Antibody Fv variants against a Leptospira ASCH domain-containing protein

A phenylalanine on a helical stretch is the most distinctive residue of this site on the ASCH domain-containing protein from Leptospira. A leucine and a proline lie close by, making a nonpolar patch bordered by strands and acidic side chains.

Target sequence: MKIISFANTSPAFIAKEKSVTRRNWKNDYAKRFKKNELIQGWNRSPRFKGKPIGIIRLIETPYQENTFLMPEDDYAKEGFKYLDQSPHLKTGSYKDKNLKKFFEEWKQSAVLLWVVRFEYVEVFK

Starting antibody Fv: VH: QVQLQQSGPRLVRPSQTLSLTCAISGDSVSNTAIFWSWIRQSPSRGLEWLGRTYYTGRWVNDYAVSVKSRITVNPDTSRNQFTLQLNSVTPEDTALYYCARYSRRSADPNAGFAYWGQGTLVTVSS VL: QSALTQPASVSGSPGQSITISCTGTSSSGIIWNIVSWYQQHPDKAPKVLLYEVSRRASGVSSRFSGSKSGNTASLTISGLQAEDQADYHCSSAAYQTEVVFGGGTKLTVL

Predicted starting complex, target first:
Amino acid sequence: MKIISFANTSPAFIAKEKSVTRRNWKNDYAKRFKKNELIQGWNRSPRFKGKPIGIIRLIETPYQENTFLMPEDDYAKEGFKYLDQSPHLKTGSYKDKNLKKFFEEWKQSAVLLWVVRFEYVEVFK
Amino acid sequence: QVQLQQSGPRLVRPSQTLSLTCAISGDSVSNTAIFWSWIRQSPSRGLEWLGRTYYTGRWVNDYAVSVKSRITVNPDTSRNQFTLQLNSVTPEDTALYYCARYSRRSADPNAGFAYWGQGTLVTVSS
Amino acid sequence: QSALTQPASVSGSPGQSITISCTGTSSSGIIWNIVSWYQQHPDKAPKVLLYEVSRRASGVSSRFSGSKSGNTASLTISGLQAEDQADYHCSSAAYQTEVVFGGGTKLTVL
């Protein structure tokens, strides 16, 4: 089972407030993921002593999209809205950061990323 | 294949509401990869984007600043179509109106504004 | 005035290459990485040629190419053919969500 680490958005993942993530993957790696595939969600990679935090199912085969074209609702689906509303859960580079402003800057950067959309199968206690 | 078919009146009186419909075949109005758009064309202003509707789990609209106070774009999932309403029209709203499908996905062979309706020339005059 | 400026007309002979410019200002807020180009023959809807600066739409000849530098995007048509005679429009976004089109360029093939 492939692994995706959610790092600073792990609290939003655990709250089931994250349903999309964007990755700068190489094409060969990204193309290994398919619609309906089960993926293990981790808070950090195993190399950094992370642990699994749930299981997700991909609702689409990952696709590339320019960040300028991201739907406005992805502010919520990336988990940024939840974290802006729960600032005590912000960690790392997100601490003291306005994630709505970050999202708008990310749109303006107009970079091509792999979009991974998913639904929850299970969140671990 | 995706096809966009426009309908609506071609003559509208000043101060009334311009209403056009774009019926979609070969795709769904709720397709999350797509912006469903209205664009008009006139000799004096060229191509002018008016606005769009799109689905992300909820319906979202974006409108051009120049028409934002007068425009509404609505989806209709039961009929698989979307509409344009432009209120309080003047002769300056006379134009050829297009609906268009914009795909947001970079690797989509039909990316950008690849599908357009046939166009509806709307004249605003008394 | 459009935030994107194109020459009103250009001309070329069959077999030649031509370039159509699409220029903004630094203050216009144009998002150059998503510039697209459309071909429009008389009495027809625009047809997408390029998107994201240089990516060709399905079925578009490799004679059409695109680039950007600074506040300018360019469409180049090599090996001009009679059927290339048309209007050409550039498009991108300005600021948040507004889509803008250039004023259009009439290409004449002589």

Every structure and binding outcome described here is a computational prediction, not a measurement. Binder residues carry H: for the heavy chain or L: for the light chain, and target residues have no prefix. Numbering runs sequentially along each chain and follows no antibody scheme.

In the starting design, L:I31, L:I34 and L:A93 gather around that phenylalanine, F68. CDR-H3 reaches from L69 along the Y63–E65 strand to E60, while CDR-H2 meets P71, D73 and K77. Each round mutates the current lead, the best design up to that point, and is judged against it.

Round 1. With L:I34→L in CDR-L1, the design is expected to be a much stronger binder than the start. Isoleucine rests against N66 and F68; leucine keeps both and also reaches L69. Moving the branch one carbon outward probably fits the nonpolar patch better. Elsewhere, L:Y95 settles against Q108, while packing is lost between H:Y54 and P71, H:Y102 and L69, and L:N33 and A110. This variant becomes the current lead.

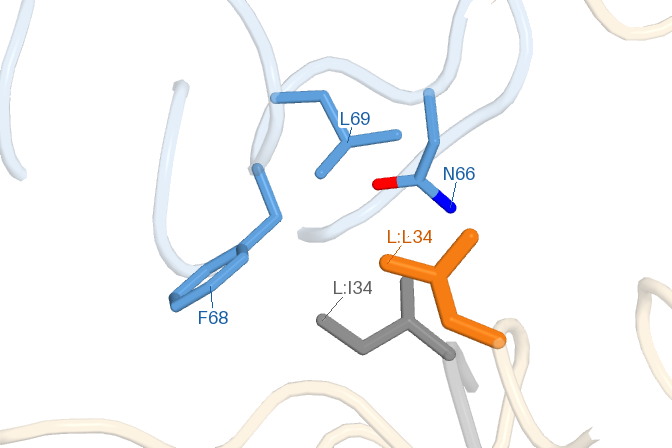
L:I34→L beside N66, F68 and L69, with the old side chain in gray, the new one in orange and target residues in blue. These views use one predicted model apiece and draw its polar contacts as dashes; a bond that most other predictions lack is treated as absent in the text.

Round 2. H:A107→T in CDR-H3 is expected to give a stronger binder. Alanine has no lasting contact with the target, whereas threonine hydrogen-bonds to the Q64 backbone and lies against Q64 and W114. Its hydroxyl and methyl groups seem well matched to a place where strand backbone adjoins an aromatic ring. H:F35 also meets L69, and H:R104 bonds to the L69 backbone. The mutation is carried forward.

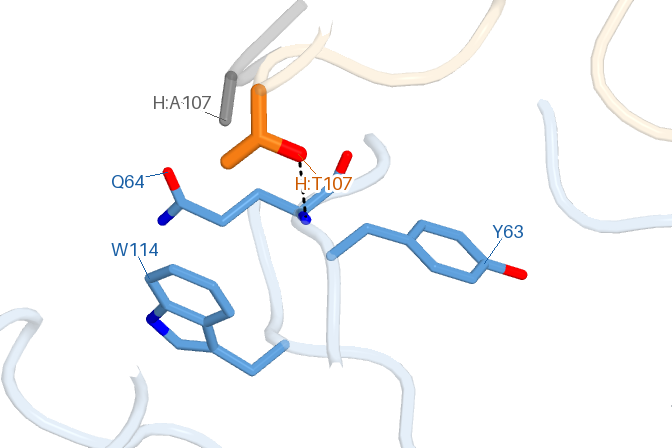
H:A107→T with Y63, Q64 and W114.

Round 3. Pairing H:S103→T with H:T107→A, both in CDR-H3, yields what is expected to be a weaker binder. Neither serine nor threonine at H:103 engages the target steadily. Alanine at H:107 gives up the hold on Q64 and W114, and the L69 contacts gained in round 2 go too. The reversion is the likelier cause, although this round cannot separate the mutations. Neither is kept.

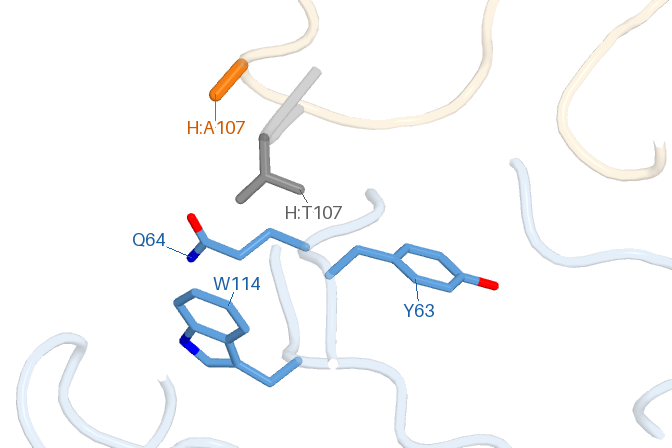
H:T107→A with Y63, Q64 and W114.

Round 4. H:Y102→M in CDR-H3 and L:Y95→S in CDR-L3 together leave expected binding about the same. H:Y102 only grazes L69, and methionine finds no steady partner. Serine at L:95 gives up the tyrosine's packing against Q108 and merely brushes F68, but neighboring L:Q96 now lies against F68 and hydrogen-bonds to K107. Meanwhile H:T56 loses its bond to D73, and H:R104 its packing with L69. Gains and losses may cancel, and the current lead stands.

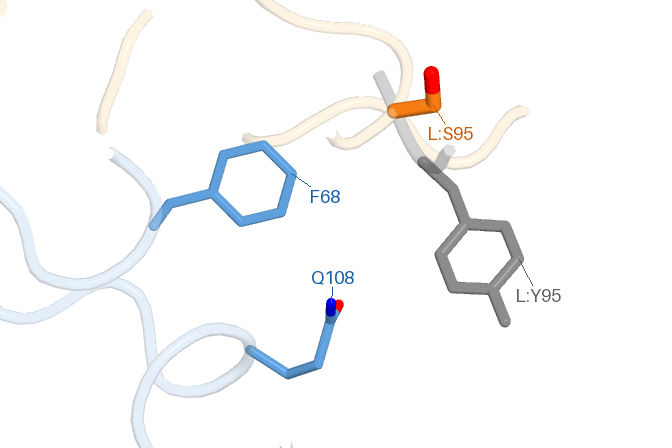
L:Y95→S near F68 and Q108.

Round 5. A weaker binder is expected from L:N33→F in CDR-L1 combined with L:R55→I in CDR-L2. Phenylalanine rests against F68 and A110 but cannot supply the asparagine's hydrogen bond to the A110 backbone. Isoleucine loses the arginine's faint contact with Q64 and L112. The added nonpolar contact apparently fails to repay the loss of these polar side chains, though neither mutation can be blamed alone. Both are dropped.

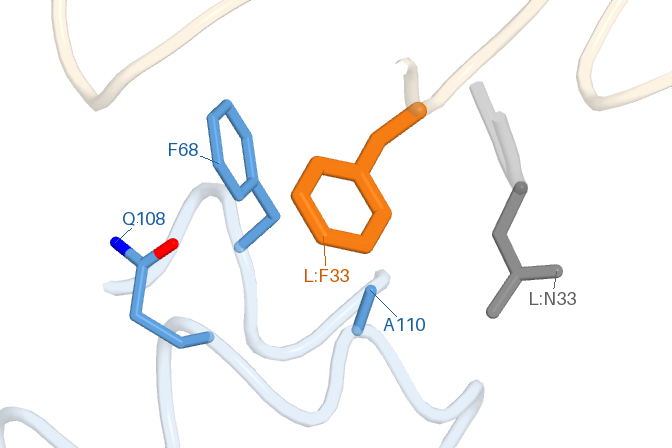
L:N33→F near F68, Q108 and A110, with the old binder laid onto the new pose.

Round 6. After H:S106→Y in CDR-H3, the design is expected to bind about as well as the current lead. The hydrogen bond to Q64 runs from backbone to backbone and survives, as does the packing there. Tyrosine adds contact with L112, while H:F35 leaves L69. The larger side chain seems to fit without net benefit and is not adopted.

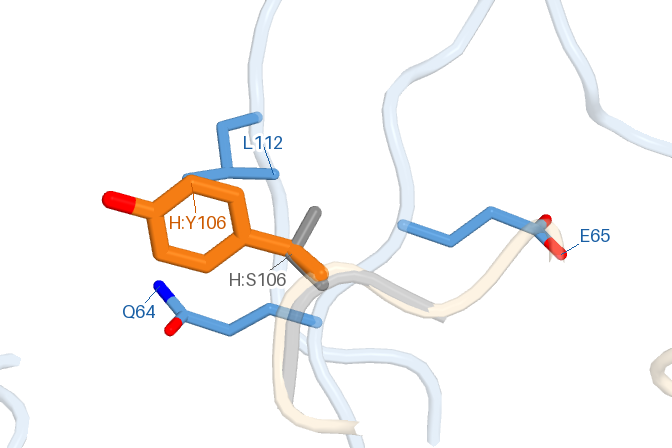
H:S106→Y alongside Q64, E65 and L112.

Round 7. The variant carrying H:T56→K in CDR-H2 and L:R55→Y is expected to be a weaker binder. Threonine sits against P71 and D73 and hydrogen-bonds to D73; lysine only skims P71, E72 and D73, despite its complementary charge. Tyrosine at L:55 gains packing against L112, and H:F35 loses L69. A short, well-placed hydroxyl may serve this acidic edge better than a long, flexible cation, but the two effects are not separated. The current lead is unchanged.

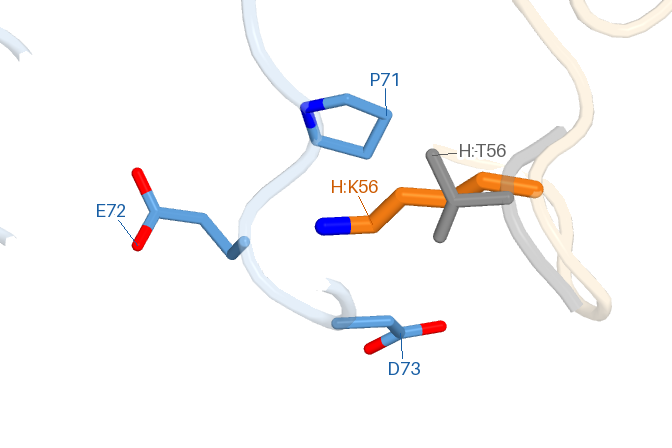
H:T56→K beside P71, E72 and D73.

Round 8. L:Y95→F is expected to make neither a stronger nor a weaker binder. Without its hydroxyl, the ring leaves Q108 and makes only glancing contact with F68. This suggests that the Q108 contact contributes little. The current lead keeps its tyrosine.

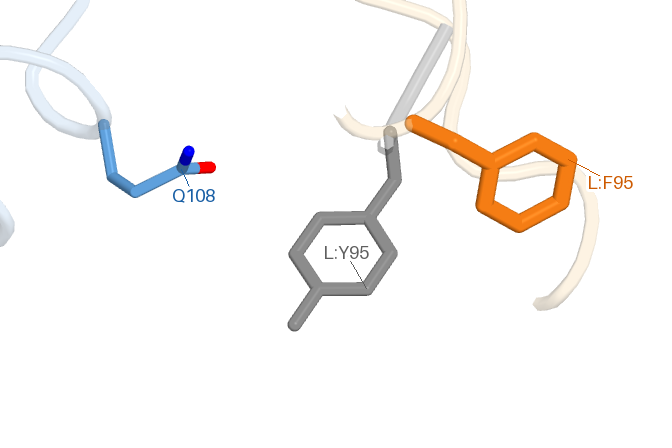
L:Y95→F next to Q108.

Round 9. H:R104→W and H:T107→R, made together in CDR-H3, are expected to produce a much weaker binder. In the current lead, H:R104 bonds to the L69 backbone and lies against L69 and P71, while H:T107 holds Q64 and W114. The variant cannot be placed reliably on the target, so its contacts are unknown. Replacing both backbone-binding side chains with bulky ones of different shape plausibly disrupts the loop's fit. The pair is discarded.

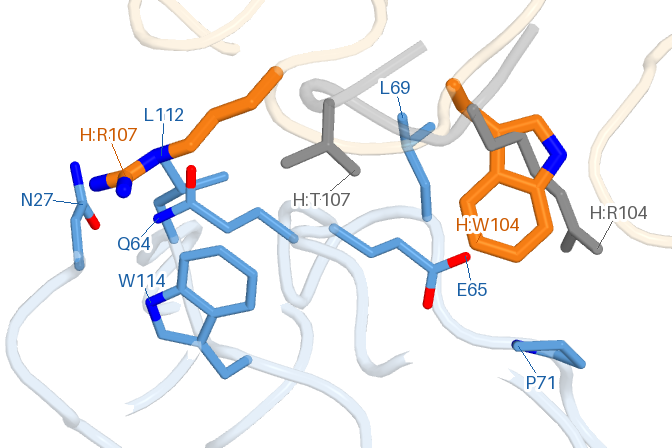
H:R104→W and H:T107→R near Q64, L69, P71 and W114, with the variant laid onto the earlier design's pose.

Round 10. With H:S106→D, a much weaker binder is expected. Aspartate retains the backbone bond and packing with Q64 and adds contact with L112, but H:T107 loses its bond to the Q64 backbone and H:F35 leaves L69. Since tyrosine is tolerated here, size is an unlikely explanation. A negative charge near E65, or the cost of partly burying it, may unsettle the loop. Serine stays.

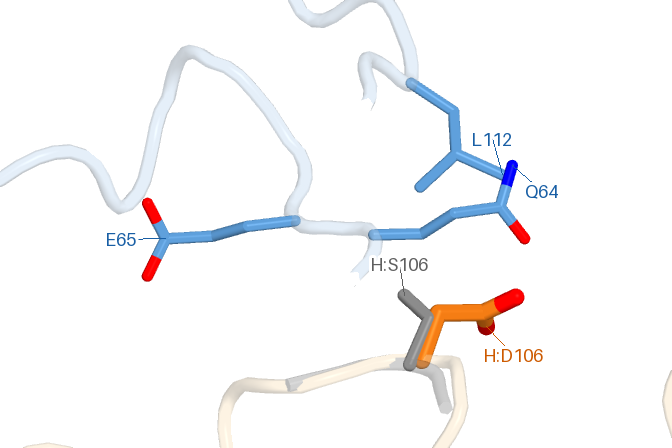
H:S106→D alongside Q64, E65 and L112.

Round 11. Combining H:V60→K in CDR-H2 with L:Y95→S is expected to give a stronger binder. Valine has no steady target contact, while lysine lightly touches E72, where its charge may help. Serine again trades Q108 for a brush with F68, and L:Q96 lies against F68 and hydrogen-bonds to both K107 and the F68 backbone. L:Q96 also engages in round 4, so the smaller neighbor probably makes room for it. That round shows no net gain, however, and neither mutation is tested alone. Both enter the current lead.

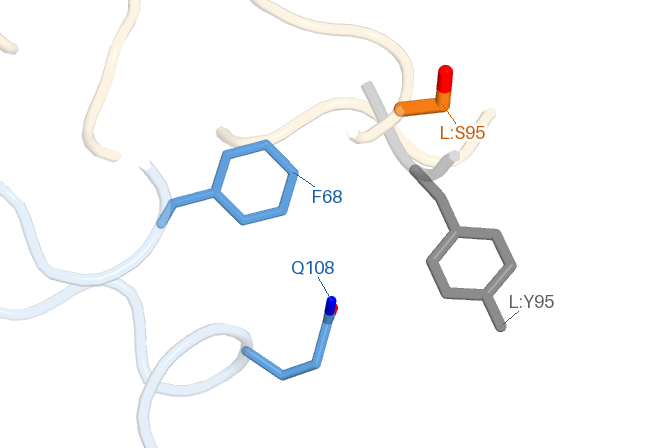
L:Y95→S with F68 and Q108.

Round 12. L:I31→L in CDR-L1 is expected to make the design a much weaker binder. Both isomers rest against F68, and leucine also reaches A110, so the contacts do not explain the drop. Isoleucine's branching near the backbone may help shape the loop, and it is retained.

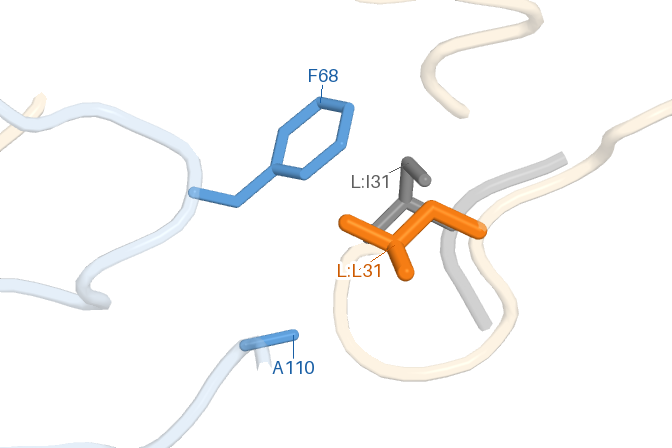
L:I31→L beside F68 and A110.

Round 13. The L:L34→N variant is expected to be a far weaker binder. Leucine covers N66, F68 and L69, whereas asparagine scarcely reaches L69. L:E52 gains a hydrogen bond to N66, but L:Q96 loses its bond to the F68 backbone. Although similar in size, a polar amide appears to be a poor substitute for hydrocarbon on this patch. Leucine remains.

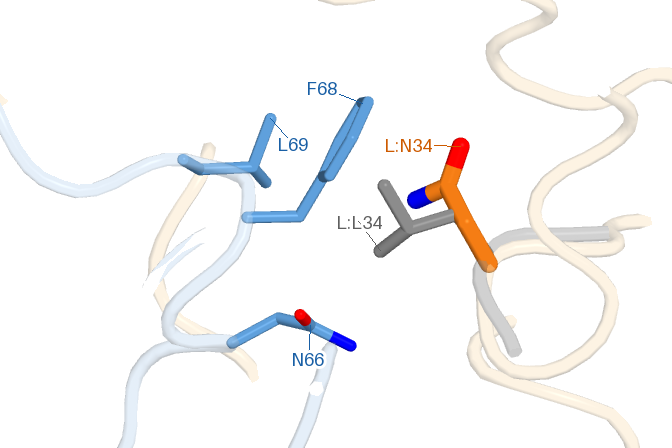
L:L34→N beside N66, F68 and L69.

Round 14. On its own, H:T107→A is expected to yield a weaker binder. The bond to the Q64 backbone and the packing against Q64 and W114 disappear, and a new contact between H:S106 and L112 evidently does not compensate. This agrees with round 2 and supports the reading of round 3. Threonine is kept.

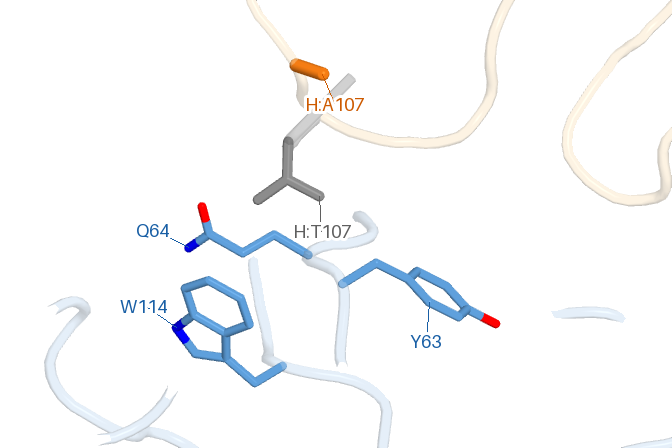
H:T107→A near Y63, Q64 and W114.

The best design overall is the one from round 11, carrying L:I34→L, H:A107→T, H:V60→K and L:Y95→S. It is expected to be a much stronger binder than the start, and its interface is predicted with confidence.

Final antibody Fv: VH: QVQLQQSGPRLVRPSQTLSLTCAISGDSVSNTAIFWSWIRQSPSRGLEWLGRTYYTGRWKNDYAVSVKSRITVNPDTSRNQFTLQLNSVTPEDTALYYCARYSRRSTDPNAGFAYWGQGTLVTVSS VL: QSALTQPASVSGSPGQSITISCTGTSSSGIIWNLVSWYQQHPDKAPKVLLYEVSRRASGVSSRFSGSKSGNTASLTISGLQAEDQADYHCSSAASQTEVVFGGGTKLTVL

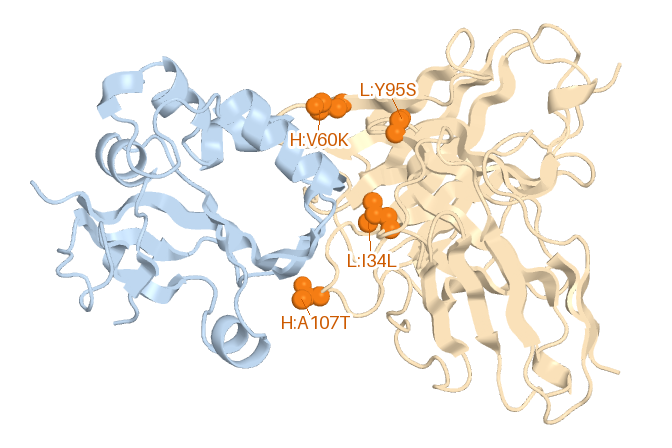
The whole final complex, with the target in pale blue, the binder in pale orange and side chains that differ from the start as orange spheres.

The predictions favor closely fitted aliphatic side chains around F68 and L69: leucine at L:34 and isoleucine at L:31, with L:A93 alongside. They also favor hydrogen bonds to the surrounding target backbone. Threonine at H:107 is the best-supported case, and H:R104, H:S106, L:N33 and L:Q96 make such bonds as well. At the rim, H:T56 rests against P71, L:R55 bonds to Q64, and H:R105, which is never varied, forms a salt bridge with E60. Serine at L:95 and lysine at H:60 are favored as a pair.

The clearest things to avoid are exchanging the leucine and isoleucine isomers at L:31 or L:34, a polar amide at L:34, an acidic side chain at H:106 and alanine at H:107. Paired mutations also argue, less directly, against bulky replacements for H:R104, H:T107, H:T56 and L:N33. Extra contact with L112 or A110 brings no predicted gain in these variants, so this target appears to reward exact fit and backbone hydrogen bonds more than added bulk.